The site on this putative transcriptional regulator from Agarivorans posed a problem of mixed chemistry. Its helices and loops placed hydrophobic side chains among charged ones, and a binder that covers such a surface must compensate the polar groups it takes out of water.

Target sequence: MANTQIKKAKITSERVKPTKGRPEVDAAGRDLFLKQVTSGLLEGHLTQGQALKELRLKVLNLKQEQYASMVGVSRKVLSQIENDKGNFSFSIINKVFRPVGLQVGIIPRHQDVLRDALLTPSNKYNLKD

Starting binder, a nanobody of 124 residues: QVQLVESGGGLVQAGGSLRLSCAASRRISSFDIVAWFRQAPGKEREFVAKIEVSDGSTTYGDSVKGRFTISRDNAEYLVYLQMDSLKPEDTAVYYCAAVRGLVDDEYLNLLAYWGQGTQVTVSS

Co-folded model of the target and the binder:
Amino acid sequence: MANTQIKKAKITSERVKPTKGRPEVDAAGRDLFLKQVTSGLLEGHLTQGQALKELRLKVLNLKQEQYASMVGVSRKVLSQIENDKGNFSFSIINKVFRPVGLQVGIIPRHQDVLRDALLTPSNKYNLKD
Amino acid sequence: QVQLVESGGGLVQAGGSLRLSCAASRRISSFDIVAWFRQAPGKEREFVAKIEVSDGSTTYGDSVKGRFTISRDNAEYLVYLQMDSLKPEDTAVYYCAAVRGLVDDEYLNLLAYWGQGTQVTVSS
Repeated sequence: MANTQIKKAKITSERVKPTKGRPEVDAAGRDLFLKQVTSGLLEGHLTQGQALKELRLKVLNLKQEQYASMVGVSRKVLSQIENDKGNFSFSIINKVFRPVGLQVGIIPRHQDVLRDALLTPSNKYNLKD
Repeated sequence: QVQLVESGGGLVQAGGSLRLSCAASRRISSFDIVAWFRQAPGKEREFVAKIEVSDGSTTYGDSVKGRFTISRDNAEYLVYLQMDSLKPEDTAVYYCAAVRGLVDDEYLNLLAYWGQGTQVTVSS
């Protein structure tokens, strides 16, 4: 990536039925919102449940029942995960987060170490598809 | 910009079959997940079927399990929904959706794309 710019996104904070003259959220707004939610999760500003809820609603626009059906868990299990309740295996967490492009990973506990690691080339350790 | 176009909808009698197609403007291998949803008049959108592109695993909504099959063509731009043993309750607009993770020149992306839908009507 020769030149990567991160632009501040306009985040749609309310769920509103369409009315005359109200514009739809565009793709650029959804893209930056996704980056902001992901950054918040990695930097500890959002919990896993908060991040899942935001991505489900703002990127996929699915209700809990629809999302739970899609990922193969009950609505109750999904609600518990989104509210940071219960104790679930990594397998269940990975299954639930997969449609929003996330998975369980082991990351450095300290933010400075995490940021420094992300700036370090890693091509030596290529993951297989 | 990714585009998804559904086709194959129509009128069919109960007990019959239909095959829906979702044509994507990019190879199916470029997506993480492709899914079908449906919405009947006056009802909320309902999950129908999902395929995980990387390993081909599938998931089905309880109301269609055993009757519907999702599949893809590895060499092409199509995902299919084979619908057998159709019931009047299957009457709905069927939507194709896809999720794609992508790094481009300006942004890290996770994007959901939706088709415009195709009508399926099952008569008694």

All structures and binding effects here were computed, and only experiments could confirm them. Residues belong to the binder unless assigned to the target.

## Step 1: positions 33, 110 and 112

Mutating isoleucine 33 to tyrosine, leucine 110 to proline and alanine 112 to tyrosine was predicted to enhance affinity greatly. The starting binder could not be placed reliably on the target. Now Tyr33, in the CDR1 loop, rested on target Pro99. In CDR3, Pro110 met target Asp31, while Tyr112 lay against target Val59, Leu60 and Pro99 and hydrogen-bonded to that proline's backbone. The aromatic rings plausibly suited this hydrophobic patch. This variant became the working design.

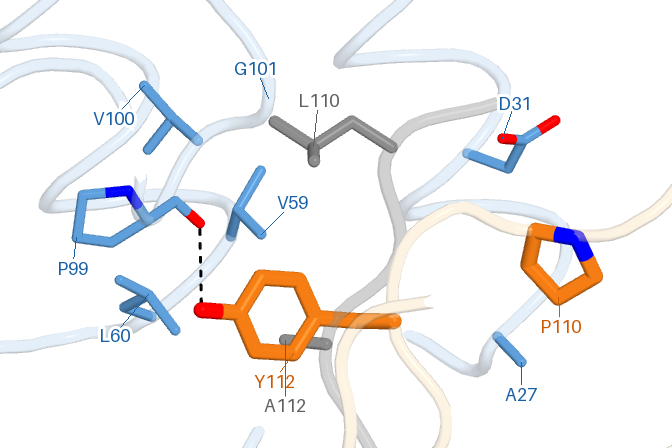
Alanine 112 to tyrosine and leucine 110 to proline, with old side chains gray, new ones orange, and target residues including Asp31, Val59 and Pro99 blue. Throughout, dashed lines are the polar contacts of just the one model drawn; the text goes by what most predictions agree on, which may be fewer bonds.

## Step 2: positions 30, 99 and 109

With serine 30 to glycine, valine 99 to isoleucine and asparagine 109 to glycine, predicted affinity came out ahead of the working design. None of the old residues had held a steady contact, nor did Gly30. In CDR3, Ile99 grazed target residues 98 to 101, and Gly109 target Asp31. Lys50 gained packing on target Met70, while Pro110 and Tyr112 lost theirs on target Asp31 and Pro99, respectively. No single cause stood out. All three mutations were kept.

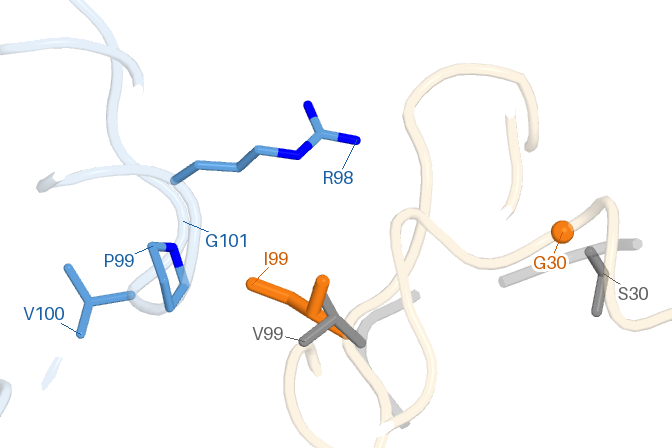
Valine 99 to isoleucine and serine 30 to glycine, with target Arg98 through Gly101.

## Step 3: positions 102 and 112

After leucine 102 to tryptophan and tyrosine 112 to valine, one would expect far weaker binding. Position 102 in CDR3 only brushed the target either way. Tyr112 had by now covered target Leu34, Val59 and Val100, bonding to the Val100 backbone. Valine, shorter and without a hydroxyl, scarcely reached the patch, and the binder shifted.

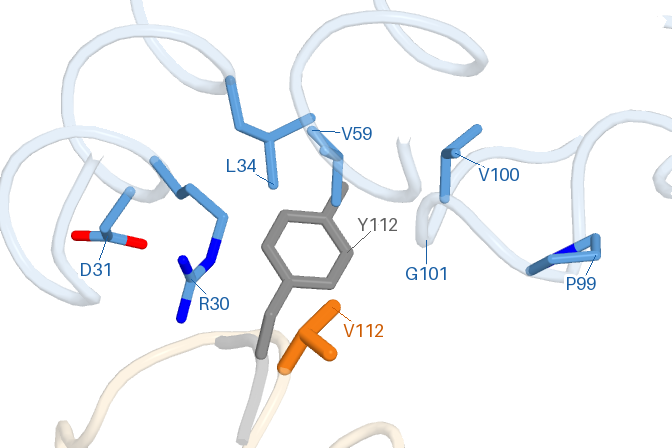
Tyrosine 112 to valine, with target Leu34, Val59, Pro99 and Val100.

## Step 4: positions 33, 105 and 112

The variant with tyrosine 33 to isoleucine, aspartate 105 to tyrosine and tyrosine 112 to leucine was modelled as a much weaker binder. Both replaced tyrosines had hydrogen-bonded to the target backbone, which aliphatic side chains cannot do. In an altered pose, Ile33 lay on target Met70 and Leu112 on target Leu60 and Leu62. Position 105 stayed unengaged.

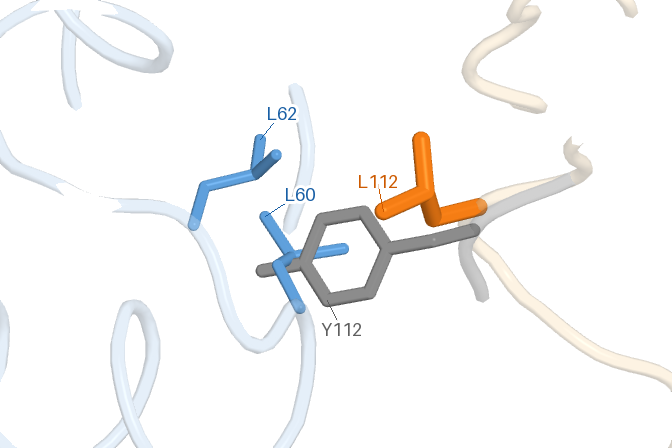
Tyrosine 112 to leucine, with target Leu60 and Leu62 and the old binder superimposed on the new pose.

## Step 5: positions 100 and 105

The computed outcome of arginine 100 to aspartate and aspartate 105 to valine was a large loss. Neither CDR3 position touched the target steadily, before or after. The effect was perhaps indirect, since the binder moved, Tyr33 lost its bond to target Pro99, and Lys50 its packing on target Met70.

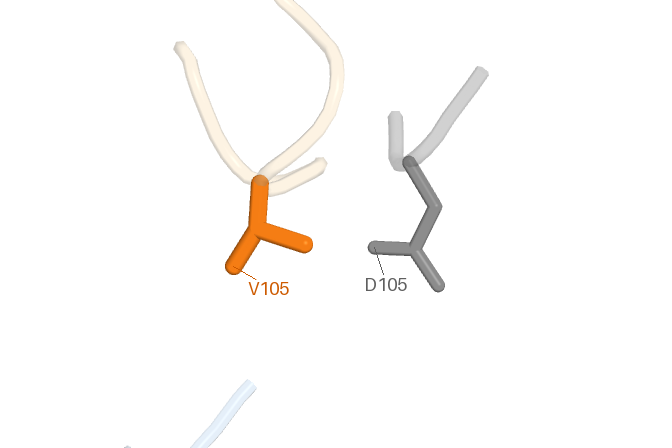
Aspartate 105 to valine, with the old binder superimposed on the new pose and no target residue near enough to draw.

## Step 6: positions 33 and 112

For tyrosine 33 to isoleucine and tyrosine 112 to leucine, the model indicated severely impaired binding. Without the two rings and their bonds to the backbone of target Pro99 and Val100, no reliable pose remained. This pair was therefore damaging even without the third mutation of step 4.

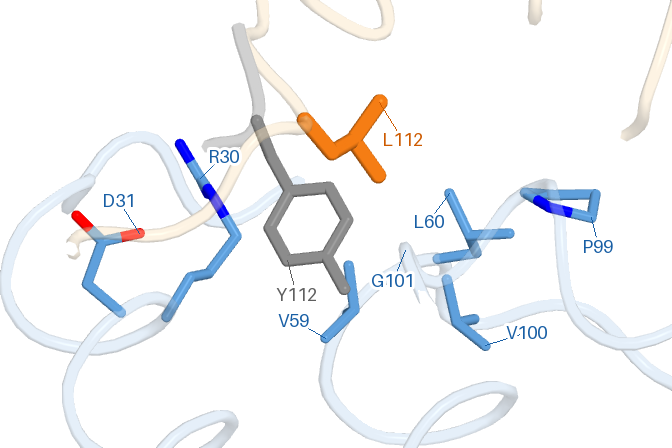
Tyrosine 112 to leucine, superimposed on the earlier pose, with target Val59, Leu60 and Pro99.

## Step 7: positions 102, 105 and 112

Leucine 102 to proline, aspartate 105 to leucine and tyrosine 112 to alanine were together predicted to reduce affinity sharply. Ala112 retained none of the tyrosine's contacts, and Pro102 still only skimmed target Asp129. Leu105 reached target Leu118, apparently too little to offset the vacated patch.

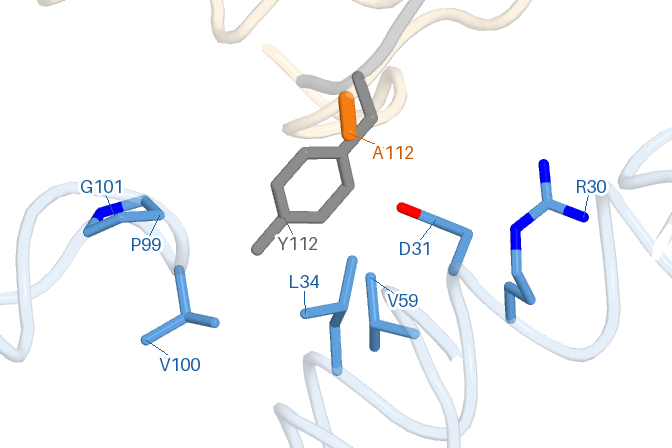
Tyrosine 112 to alanine, with target Leu34, Val59 and Val100.

## Step 8: positions 105 and 109

With aspartate 105 to glycine and glycine 109 to proline, computed affinity fell behind the working design. Neither position changed its contacts, but Tyr112 traded target Leu34 for Leu60 and lost its bond to target Val100. Glycine loosens a backbone and proline restricts it, so CDR3 may have been reshaped.

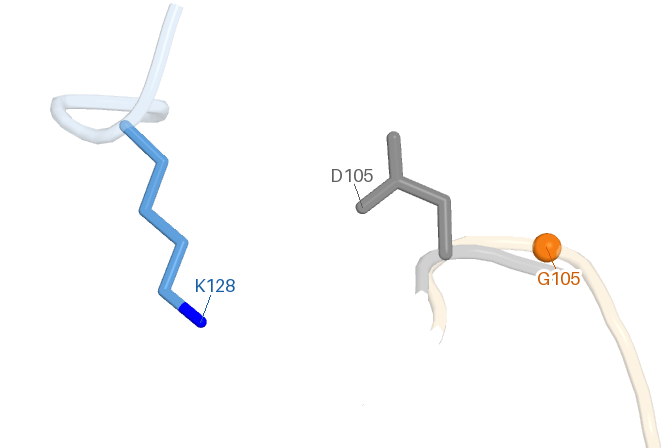
Aspartate 105 to glycine, with target Lys128.

## Step 9: positions 32 and 99

Aspartate 32 to tryptophan with isoleucine 99 to glutamate gave a variant expected to bind far more weakly. Asp32 in CDR1 had formed a salt bridge with target Arg98, whereas tryptophan kept only the packing. Glu99, like isoleucine, merely grazed that target loop and supplied no replacement bridge.

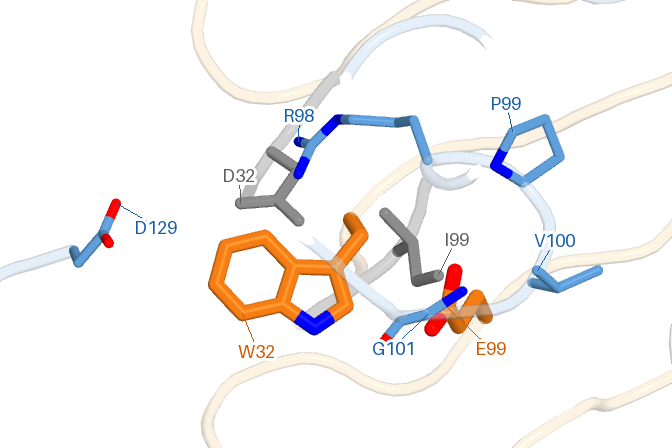
Isoleucine 99 to glutamate and aspartate 32 to tryptophan, with target Arg98 through Gly101.

## Step 10: positions 32 and 52

The variant with aspartate 32 to tryptophan and glutamate 52 to aspartate was predicted to be a much weaker binder. Asp32 and Glu52, in CDR2, had both paired with target Arg98, and the variant could not be placed with confidence. Removing one carboxylate and shortening the other side chain probably undid this pairing.

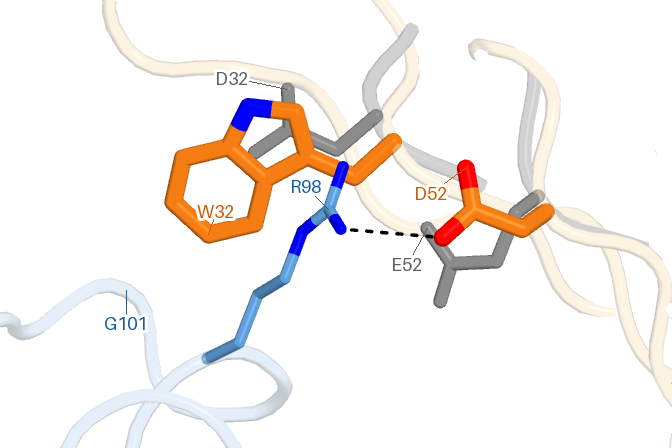
Aspartate 32 to tryptophan and glutamate 52 to aspartate, with target Arg98 and Gly101.

## Step 11: positions 110 and 112

The modelled outcome of proline 110 to glutamine and tyrosine 112 to tryptophan was an improvement. Where proline had brushed target Asp31, Gln110 made a backbone hydrogen bond to it and leaned on target Ala27. Trp112 moved from the tyrosine's partners to target Leu60 and Pro99, bonding to the Pro99 backbone. Tryptophan likewise combines a broad ring with a hydrogen-bond donor, which may explain its fit. Leu111 gained packing on target Val100, while Tyr33 left target Pro99 for Arg98. Both mutations entered the working design.

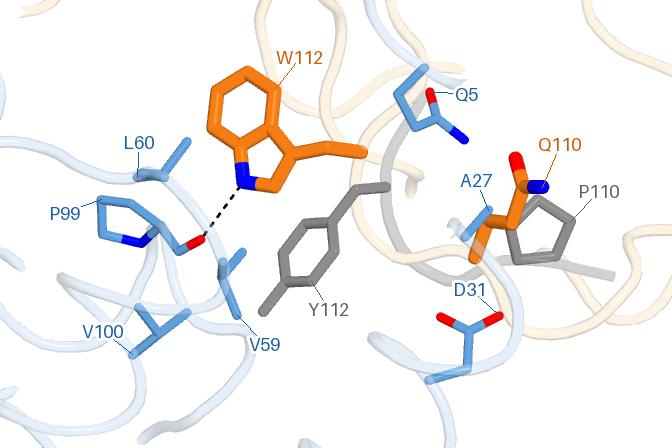
Tyrosine 112 to tryptophan and proline 110 to glutamine, with target Ala27, Asp31, Leu60 and Pro99.

## Step 12: positions 32 and 111

For aspartate 32 to asparagine and leucine 111 to glutamine, the model showed greatly impaired binding. Neutral Asn32 touched target Arg98 without the salt bridge. Leu111 had covered target Leu34, Val100 and Gly101, but polar glutamine kept only the first. Either loss could have been responsible.

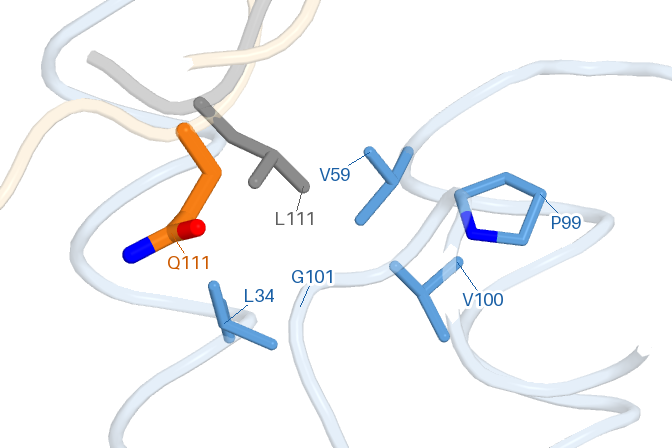
Leucine 111 to glutamine, with target Leu34, Val100 and Gly101.

## Step 13: positions 108 and 112

Leucine 108 to phenylalanine with tryptophan 112 to valine was computed to be strongly affinity-reducing. Position 108 lost a faint contact with target Asp31. Val112 reached only target Val59, giving up the tryptophan's packing and hydrogen bond, which again suggested that valine was too small.

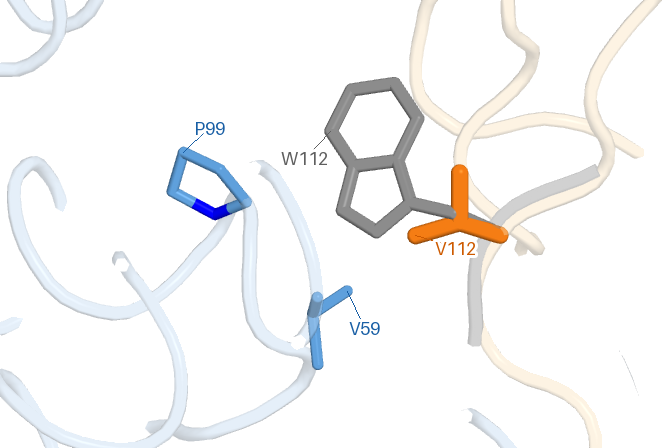
Tryptophan 112 to valine, with target Val59 and Pro99 and the old binder superimposed on the new pose.

## Step 14: positions 33, 108 and 112

With tyrosine 33 to threonine, leucine 108 to methionine and tryptophan 112 to leucine, predicted affinity came out far behind. No dependable pose emerged. Leu108 had hardly touched the target, so the likelier cause was losing the rings that covered target Arg98, Leu60 and Pro99.

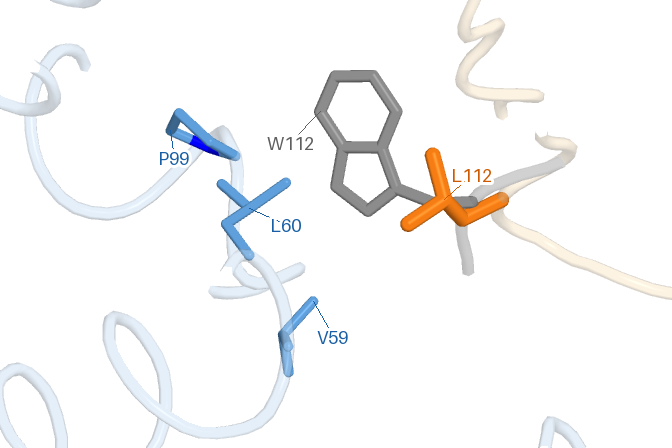
Tryptophan 112 to leucine, superimposed on the earlier pose, with target Val59, Leu60 and Pro99.

## Step 15: positions 52 and 111

After glutamate 52 to glutamine and leucine 111 to phenylalanine, one would expect much weaker binding. Phe111 still made hydrophobic contacts, exchanging target Gly101 for Val59. Uncharged Gln52 lost the salt bridge to target Arg98, a plausible cause, although the bulkier ring may have contributed.

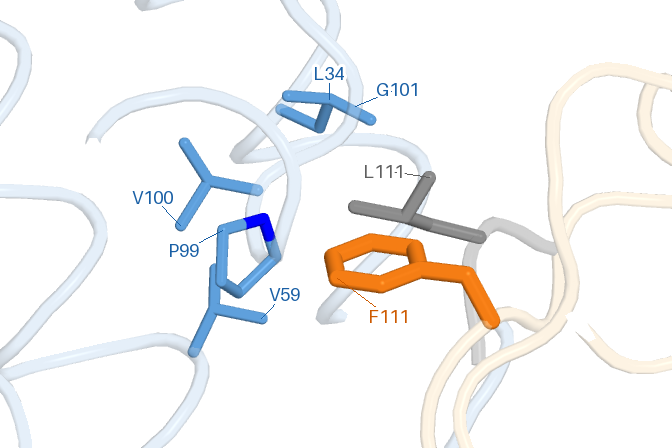
Leucine 111 to phenylalanine, with target Leu34, Val59 and Val100.

## Step 16: positions 50 and 111

The variant with lysine 50 to arginine and leucine 111 to glycine was modelled as a far weaker binder. Arg50, in CDR2, preserved lysine's hydrogen bond to the backbone of target Met70. Gly111 abandoned target Leu34, Val100 and Gly101, so the missing side chain probably mattered more.

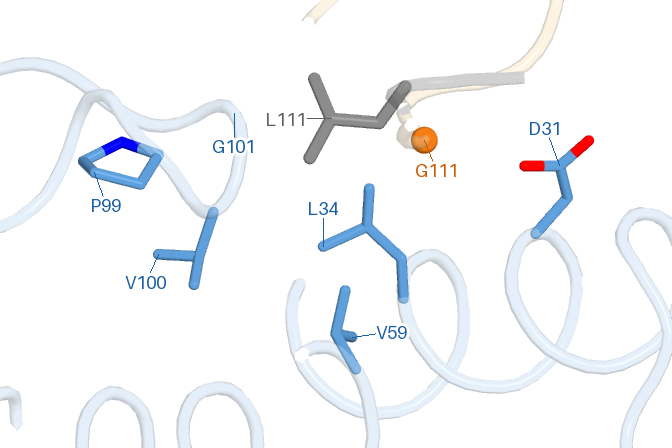
Leucine 111 to glycine, with target Asp31, Leu34, Val100 and Gly101.

## Step 17: positions 33 and 109

The predicted outcome of tyrosine 33 to phenylalanine and glycine 109 to serine was an improvement. Phe33 packed against target Pro99 as well as Arg98. The tyrosine's backbone bond had disappeared in step 11, so its hydroxyl was perhaps dispensable. Ser109 lost a slight contact with target Asp31, and Lys50 approached the like-charged target Arg98. Both mutations were kept.

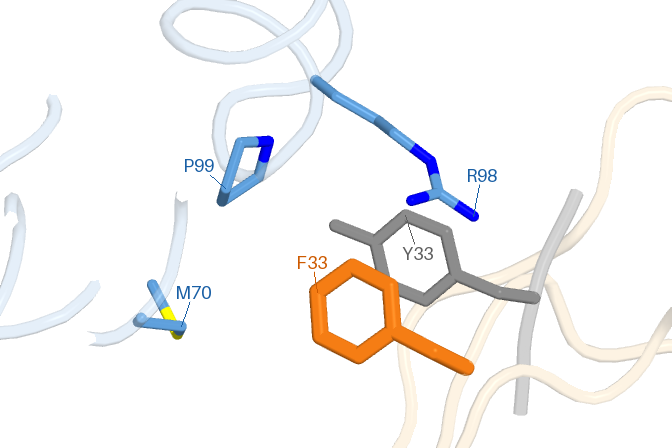
Tyrosine 33 to phenylalanine, with target Met70, Arg98 and Pro99.

## The resulting design

The best design combined steps 1, 2, 11 and 17, and was predicted to bind far better than the start, with a confidently modelled interface.

Final sequence: QVQLVESGGGLVQAGGSLRLSCAASRRISGFDFVAWFRQAPGKEREFVAKIEVSDGSTTYGDSVKGRFTISRDNAEYLVYLQMDSLKPEDTAVYYCAAIRGLVDDEYLSQLWYWGQGTQVTVSS

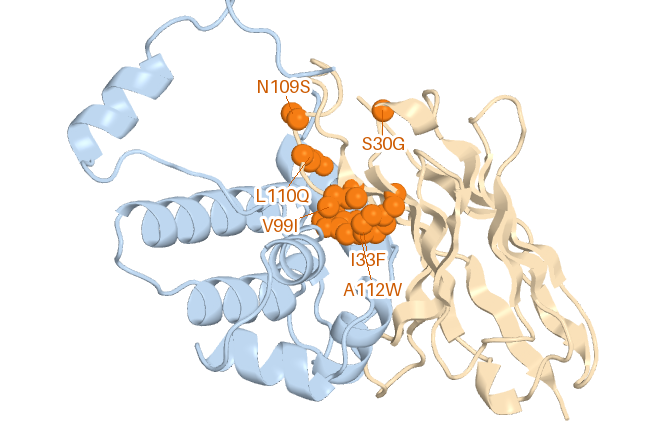
The final complex, with the target pale blue, the binder pale orange and side chains that differ from the start as orange spheres.

The predictions favored an aromatic hydrogen-bond donor at position 112, finally tryptophan against target Leu60 and Pro99. They also favored leucine at 111 over target Leu34, Val100 and Gly101, an aromatic ring at 33, and the acids Asp32 and Glu52 paired with target Arg98. Framework residues widened the interface, with Phe37 and Phe47 on target Met70, and Arg45 and Trp114 at target Leu60.

Because mutations always came in groups, these preferences were inferences. On that evidence, the changes to avoid were aliphatic residues at 112, a polar residue or glycine at 111, removal of the ring at 33, and loss of either negative charge beside target Arg98.